# Mutating a nanobody against a sulfurtransferase

The target was a sulfurtransferase from Gammaproteobacteria.

Target sequence: MSKPPLYETPDKPVMADPSDPMSDLEEWSESRAHVLATEEGITLSDEHMALLHGLRELYRKNPHFHAREALECMEDRTAANGGKKHLYELFPKGPVRQACKIAGLPVPADAKNESFGSVM

Starting nanobody, numbered sequentially rather than by an antibody scheme: EVQLLESGGGLVQPGGSLRLSCAASGFTFSIYDMSWVRQAPGKGPEWVSGISVTSYSTYYARSVKGRFTISRDNSKNTLYLQMNSLRAEDTAVYYCARTDPFAKDEYSLGGIDYRGQGTLVTVSS

This is the structural model for those sequences.
Amino acid sequence: MSKPPLYETPDKPVMADPSDPMSDLEEWSESRAHVLATEEGITLSDEHMALLHGLRELYRKNPHFHAREALECMEDRTAANGGKKHLYELFPKGPVRQACKIAGLPVPADAKNESFGSVM
Amino acid sequence: EVQLLESGGGLVQPGGSLRLSCAASGFTFSIYDMSWVRQAPGKGPEWVSGISVTSYSTYYARSVKGRFTISRDNSKNTLYLQMNSLRAEDTAVYYCARTDPFAKDEYSLGGIDYRGQGTLVTVSS
Repeated sequence: MSKPPLYETPDKPVMADPSDPMSDLEEWSESRAHVLATEEGITLSDEHMALLHGLRELYRKNPHFHAREALECMEDRTAANGGKKHLYELFPKGPVRQACKIAGLPVPADAKNESFGSVM
Repeated sequence: EVQLLESGGGLVQPGGSLRLSCAASGFTFSIYDMSWVRQAPGKGPEWVSGISVTSYSTYYARSVKGRFTISRDNSKNTLYLQMNSLRAEDTAVYYCARTDPFAKDEYSLGGIDYRGQGTLVTVSS
């Protein structure tokens, strides 16, 4: 297999913006999200991916969001499909924790409760 | 094995249009971001365009922005490049390319882990 040449094009559109809270995050892409989801035992659907983009939008507006805000954001987007119950079908080990990890976002401290069965 | 098979190249007059296709096999196409790269005769390669898994994000080199449109159909394992308003400087071999999900700058030449054999596009009056 040939490797791509070493050149990077100067026309790549993304430039780091220090005032953008997303600049504090590691690089993320939809293809990376699929790898991260596999680590969580989840096969991503289009519905999963839309929720991940929604959480990334939430982070851009409020990088210190709490687990409750994330859960409300996701519940609002799944209301037509069963709301909170559906979220736990999509993210069985805790929707806020799993979705943040897969979206390349920090997991809010109040979503990291250790007790089995006490997951968000 | 990863296979990327480009088609749709040919001879076209300046101002014309072509649509390139890339048939993917040997990997799960629907979970990889994808790119097009081209190499003009006697020149180094140039990254042209990229698209995310769900097409949520599309990107273009400045030289083609507004003239080329990248798209994909995950149900057919196919990547496309619609090329309009073609110019002589668009003459190149065009390669379909798979993006490494962990590349530091995945929409660049450095972000590609596999590419096909290419399809030749010649723009000449």

All structures and binding outcomes described here were computed, not measured.

## Trial 1: Y56P+Y107E

The first trial replaced the binder's Tyr56 in CDR2, which lay against target His53, with proline. Tyr107 in CDR3, which had no consistent partner, became glutamate. The variant ranked far worse than the starting design, which remained the incumbent. No reliable bound arrangement was predicted. Losing the ring at 56, constraining the loop with proline or adding a negative charge could each have contributed.

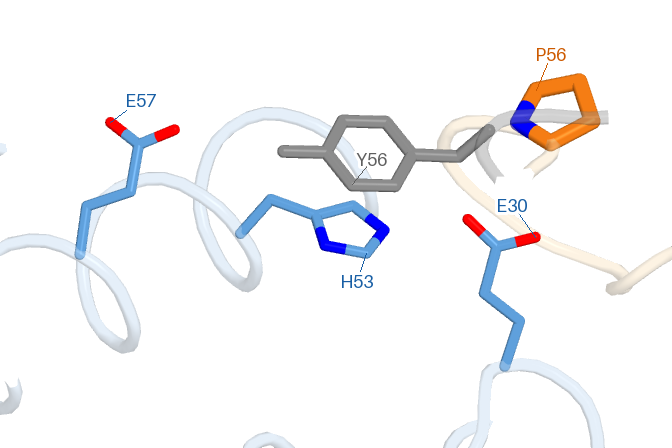
Y56P, overlaid on the earlier design's pose near target Glu30, His53 and Glu57, with the old side chain gray, the new one orange and target residues blue. The close-ups each come from a single predicted structure, whose polar contacts are dashed; the text goes by what most predictions agree on, which may be fewer bonds.

## Trial 2: Y32H+D105R

The binder's Tyr32 in CDR1 only grazed target Ser31, while Asp105 in CDR3 packed against target Lys12 and formed a salt bridge with it. With histidine and arginine in their places, the design ranked better and became the incumbent.

His32 still grazed Ser31, and Arg105 lightly touched target Glu27. As the binder shifted, its Asp33 gained a backbone hydrogen bond to Ser31, and its Val53 stopped packing there. A positive charge may suit the neighborhood of Glu27, although neither mutation was tested alone. The original salt bridge was evidently dispensable in the model.

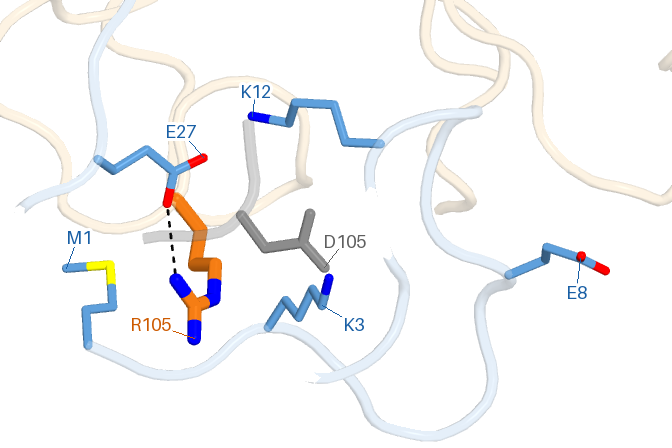
D105R with target Glu8, Lys12 and Glu27.

## Trial 3: D33H+Y59W

Histidine replaced Asp33 in CDR1, which hydrogen-bonded to target Ser29 and Ser31 despite the like charge of target Glu30 nearby. Tryptophan replaced Tyr59 in CDR2, which rested on target Pro10 and Lys12. The calculation strongly disfavored the pair, and it was dropped. The binder could not be placed with confidence. A compact carboxylate is well suited to accepting hydrogen bonds at the start of a helix, and histidine probably could not reproduce them, though the larger ring at 59 may also have interfered.

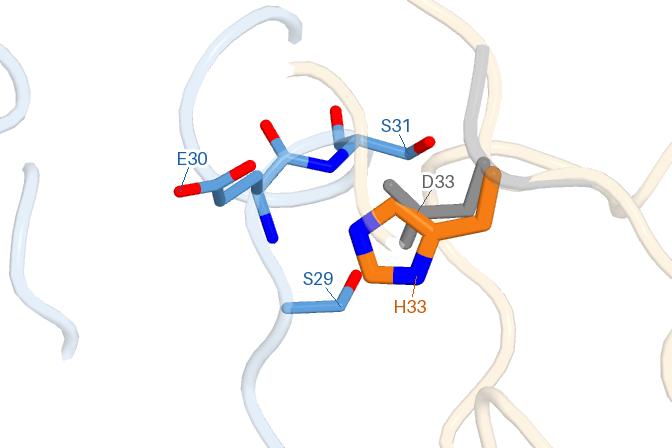
D33H, overlaid on the earlier pose, with target Ser29, Glu30 and Ser31.

## Trial 4: A103E+Y107W

In CDR3, Ala103, whose backbone hydrogen-bonded to target Arg32, became glutamate, and the unengaged Tyr107 became tryptophan. This design ranked worse and was not kept. In the shifted complex, Glu103 merely brushed Arg32, and Trp107 brushed target Tyr7. The opposite charges formed no salt bridge, so a backbone bond appears to have been lost for little return.

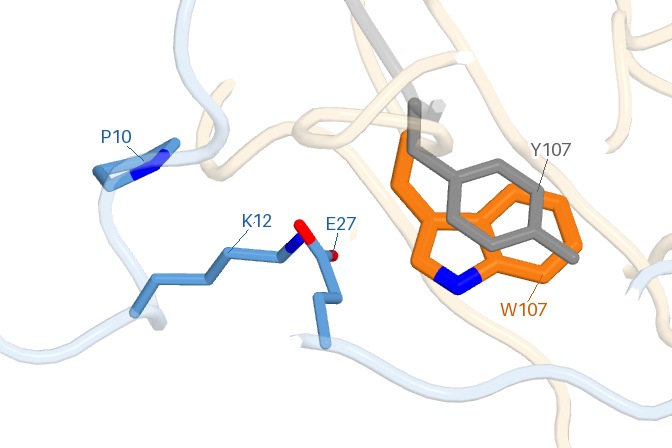
Y107W with target Pro10, Lys12 and Glu27.

## Trial 5: Y59I+P101D

The binder's Tyr59, lying on target Pro10 and Lys12, was changed to isoleucine. Pro101 in CDR3, which packed against target Ser31 and Val35 and made a backbone hydrogen bond to target Arg32, was changed to aspartate. These mutations were predicted to destabilize the complex severely, so the incumbent stood. There was no dependable pose to inspect, but a carboxylate would plausibly be a poor neighbor for the nonpolar Val35.

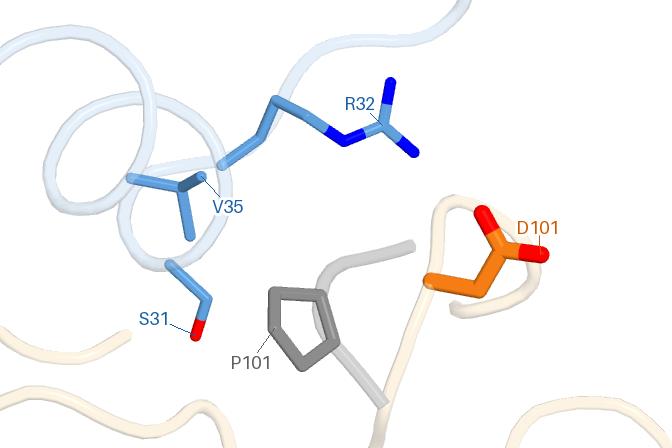
P101D, overlaid on the earlier pose, with target Ser31, Arg32 and Val35.

## Trial 6: I31H+Y107M

Ile31 in CDR1, packed against target His34, became histidine, and the binder's Tyr107, still without a steady contact, became methionine. The ranking was essentially unchanged, and the incumbent was retained. His31 kept the packing and made a backbone hydrogen bond to target Ser31. As the pose moved, binder Glu106 gained a salt bridge with target Arg32, while binder Asp33 lost its bond to target Ser29. The gains and losses may have cancelled.

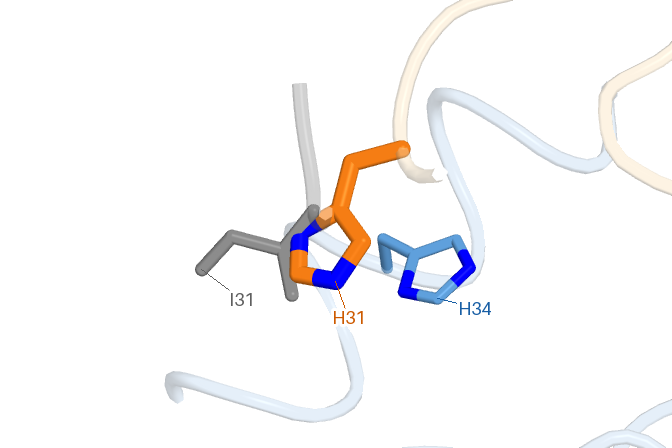
I31H beside target His34.

## Trial 7: V53T+F102L

Val53 in CDR2 packed against target Glu30 and His34 and bonded to Glu30 through its backbone, while Phe102 in CDR3 lay on target Val35. They became threonine and leucine. The calculation favored this variant, and both mutations were carried forward.

In the adjusted pose, Thr53 no longer packed against His34, but it kept both Glu30 contacts and added a side-chain hydrogen bond to that residue. Leu102 only skimmed target Arg32 and Val35. Threonine offers a carboxylate a hydroxyl while keeping nearly the shape of valine, which makes it the likelier, though unproven, source of the gain.

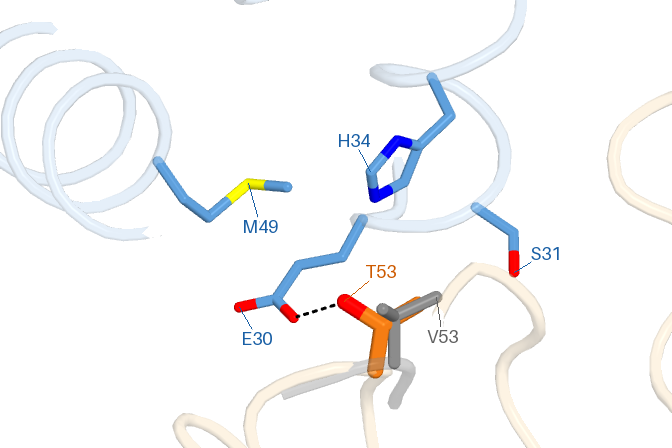
V53T with target Glu30, Ser31, His34 and Met49.

## Trial 8: E106Q+Y107F

Glutamine replaced Glu106 in CDR3, which hydrogen-bonded to target Ser29, and phenylalanine replaced the adjacent Tyr107, now in slight contact with target Tyr7. The pair was predicted to stabilize the complex, giving a new incumbent.

The binder resettled, and Gln106 bonded to both the side chain and backbone of Ser29. It also packed against target Glu27 and bonded to it through its own backbone. Phe107 touched Glu27 and Ser29 only lightly. A neutral amide can both donate and accept hydrogen bonds and should approach an acidic loop more easily than glutamate, although Phe107 may have shared in the effect.

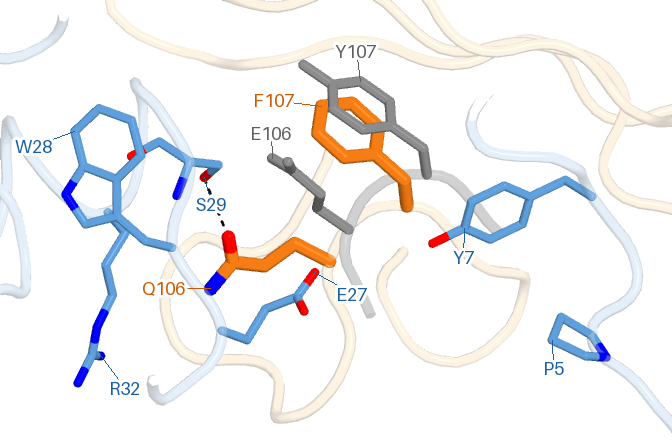
E106Q+Y107F with target Tyr7, Glu27, Trp28, Ser29 and Arg32.

## Trial 9: I31M+T53I

The binder's Ile31, which lay on target His34 and by now made a backbone bond to target Ser31, became methionine. Its Thr53, bonded to target Glu30, became isoleucine. The result ranked far worse and was discarded. Met31 kept only the packing. Ile53 kept the backbone bond and packed against Glu30 and Ser31, but had no hydroxyl to offer. That loss probably mattered, as may the shift that ended the packing of binder Gln106 on target Glu27.

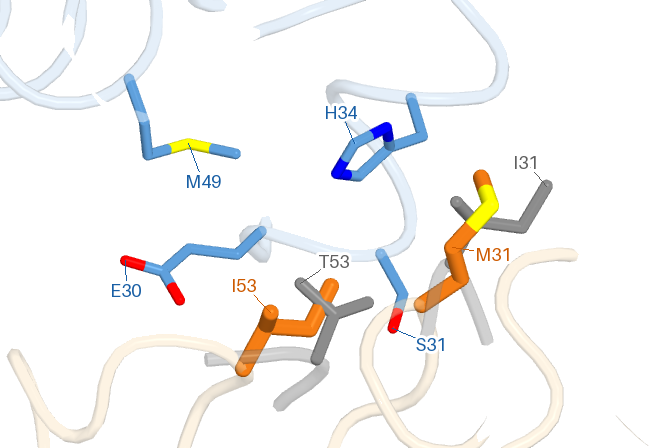
I31M+T53I with target Glu30, Ser31, His34 and Met49.

## Trial 10: D33Y+P101D

Tyrosine replaced the binder's Asp33, the partner of target Ser29 and Ser31, and aspartate replaced its Pro101, which sat on target Ser31 and Val35. Heavily disfavored by the calculation, the variant left the incumbent in place. No trustworthy pose emerged. Together with trials 3 and 5, this suggested that the helix needs compact partners, polar by the serines and nonpolar by Val35.

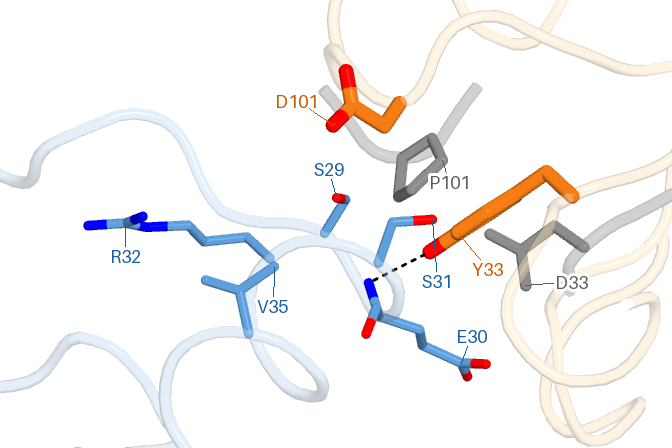
D33Y+P101D with target Ser29, Glu30, Ser31, Arg32 and Val35.

## Trial 11: Y59M+L109W

The binder's Tyr59, now resting on target Pro10 alone, became methionine, and Leu109 in CDR3, without a stable contact, became tryptophan. A large destabilization was predicted, and neither was kept. Met59 had no steady partner, whereas Trp109 packed against target Tyr7. In the altered pose, binder Arg105 and Gln106 gained packing, but hydrogen bonds were lost from binder Asp33 to target Ser29 and the Ser31 backbone, and from Gln106 to target Glu27. The extra packing apparently could not repay these losses.

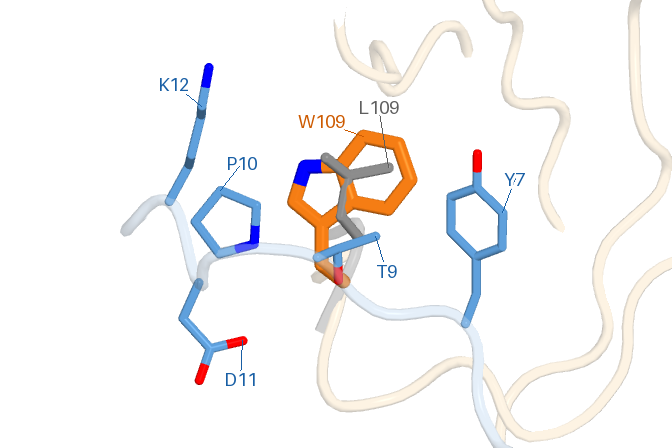
L109W, with the old binder overlaid on the new pose, near target Tyr7, Pro10 and Lys12.

## Trial 12: Y56T+K104R

Threonine replaced the binder's Tyr56, which lay against target His53, and arginine replaced Lys104 in CDR3, which grazed target Glu27. The design ranked far worse and was set aside. Thr56 hydrogen-bonded to target Glu30 instead of reaching His53, and Arg104 remained marginal. With the shift, binder Gln106 lost its Glu27 packing and its bond to the target's Ser29 backbone. As in trial 1, removing the aromatic ring at 56 was a plausible cause.

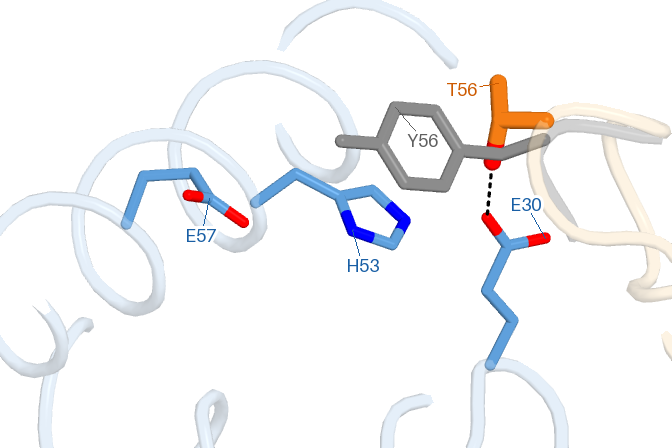
Y56T with target Glu30, His53 and Glu57.

## Trial 13: T53H+L109I

The binder's Thr53, which bonded to and packed against target Glu30, became histidine, and its unengaged Leu109 became isoleucine. The calculation strongly disfavored the change, and the incumbent held. The histidine packed against and hydrogen-bonded to target His34 but made no side-chain bond to Glu30, while Ile109 found no partner. Binder Ile31 lost its bond to target Ser31, and Gln106 lost the same contacts as in trial 12. The bulkier ring may have pushed the binder out of register.

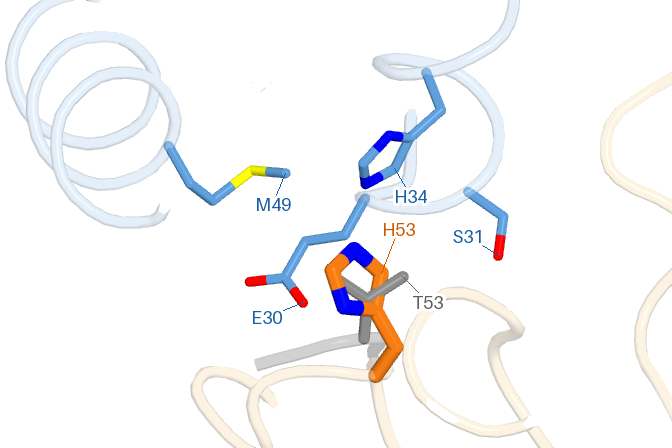
T53H with target Glu30, Ser31, His34 and Met49.

## Trial 14: T53S+R105N

Serine replaced the binder's Thr53 beside target Glu30, and asparagine replaced its Arg105, which lightly touched target Glu27. This pair ranked worse and was not adopted. Ser53 preserved both hydrogen bonds to Glu30 but not the packing. Asn105 skimmed target Pro10, Asp11 and Glu27, and binder Gln106 lost its backbone bond to Glu27 as the pose moved. The missing methyl group, the missing positive charge or both could account for the decline.

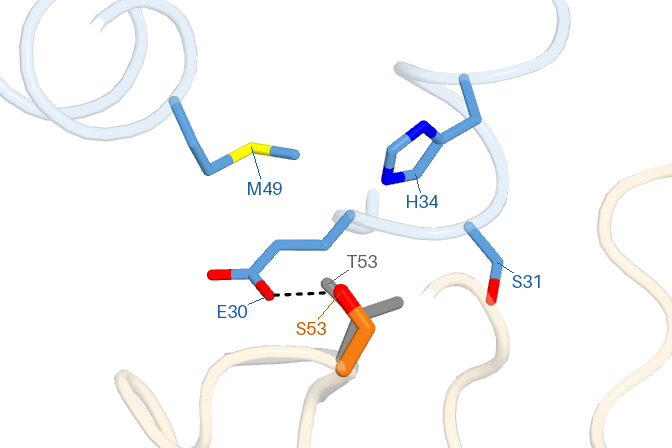
T53S with target Glu30, Ser31, His34 and Met49.

## Trial 15: T54E+Y59L

Thr54 in CDR2 bonded to target Glu30 through backbone and side chain, and packed against it and target Met49. It became glutamate, while the binder's Tyr59, on target Pro10, became leucine. The mutations were predicted to destabilize the complex greatly and were rejected. No confident placement was found. Exchanging a hydrogen-bond donor for a like charge beside Glu30 was probably costly, although every variant lacking Tyr59 had also fared badly.

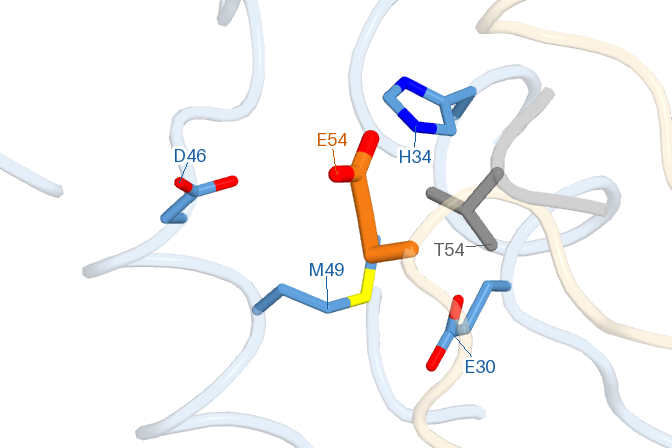
T54E with target Glu30, His34, Asp46 and Met49.

## Trial 16: P101Y+L102E

The binder's Pro101, against target Ser31 and Val35, became tyrosine, and its Leu102, by now packed against Val35, became glutamate. The variant ranked far worse, leaving the incumbent unchanged. Tyr101 kept the packing, but Glu102 made no steady contact, and in the shifted pose binder Gln106 again lost contacts with target Glu27 and the Ser29 backbone. A charge beside Val35, added bulk at 101 or both may have been responsible.

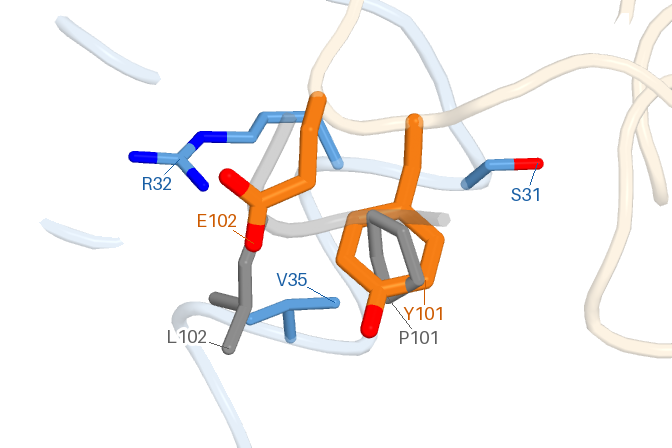
P101Y+L102E with target Ser31, Arg32 and Val35.

## The final design and the target's preferences

The best design was that of trial 8, carrying Y32H+V53T+F102L+D105R+E106Q+Y107F. It ranked far better than the start, and its interface was predicted with confidence.

Final sequence: EVQLLESGGGLVQPGGSLRLSCAASGFTFSIHDMSWVRQAPGKGPEWVSGISTTSYSTYYARSVKGRFTISRDNSKNTLYLQMNSLRAEDTAVYYCARTDPLAKRQFSLGGIDYRGQGTLVTVSS

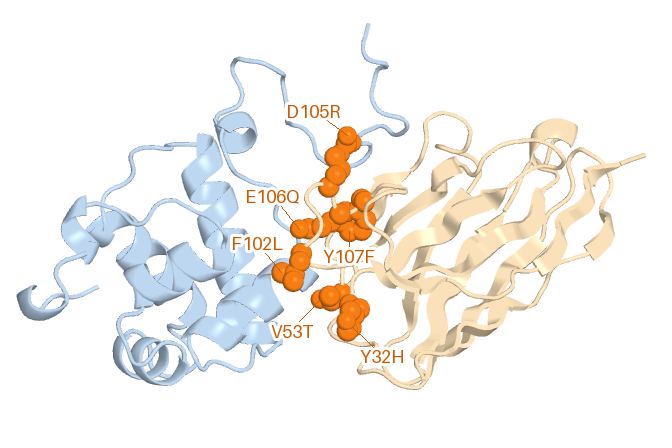
The final complex, with the target pale blue, the binder pale orange and side chains that differ from the start as orange spheres.

Because mutations came in pairs, preferences at single positions remain inferences. The predictions favored compact hydrogen-bonding partners for the target's Glu27 to Ser31 stretch. On the binder, Ser52, Thr53 and Thr54 surrounded target Glu30, Asp33 engaged target Ser29 and Ser31, and a neutral Gln106 spanned target Glu27 and Ser29. At 53, designs with threonine, which both bonded and packed, outranked those with valine, isoleucine, histidine or serine.

Around this polar center, the predictions favored nonpolar or aromatic binder residues: Ile31 on target His34, Tyr56 on target His53, Tyr59 on target Pro10, and Pro101 and Leu102 on target Val35. Histidine appeared tolerable at 31, and arginine accompanied the better designs at 105 despite little contact. The calculation disfavored variants with acidic residues at 54 or 101 to 103, larger side chains at 33 or 53, or no tyrosine at 56 or 59, as well as those that gained peripheral packing while losing the central hydrogen bonds.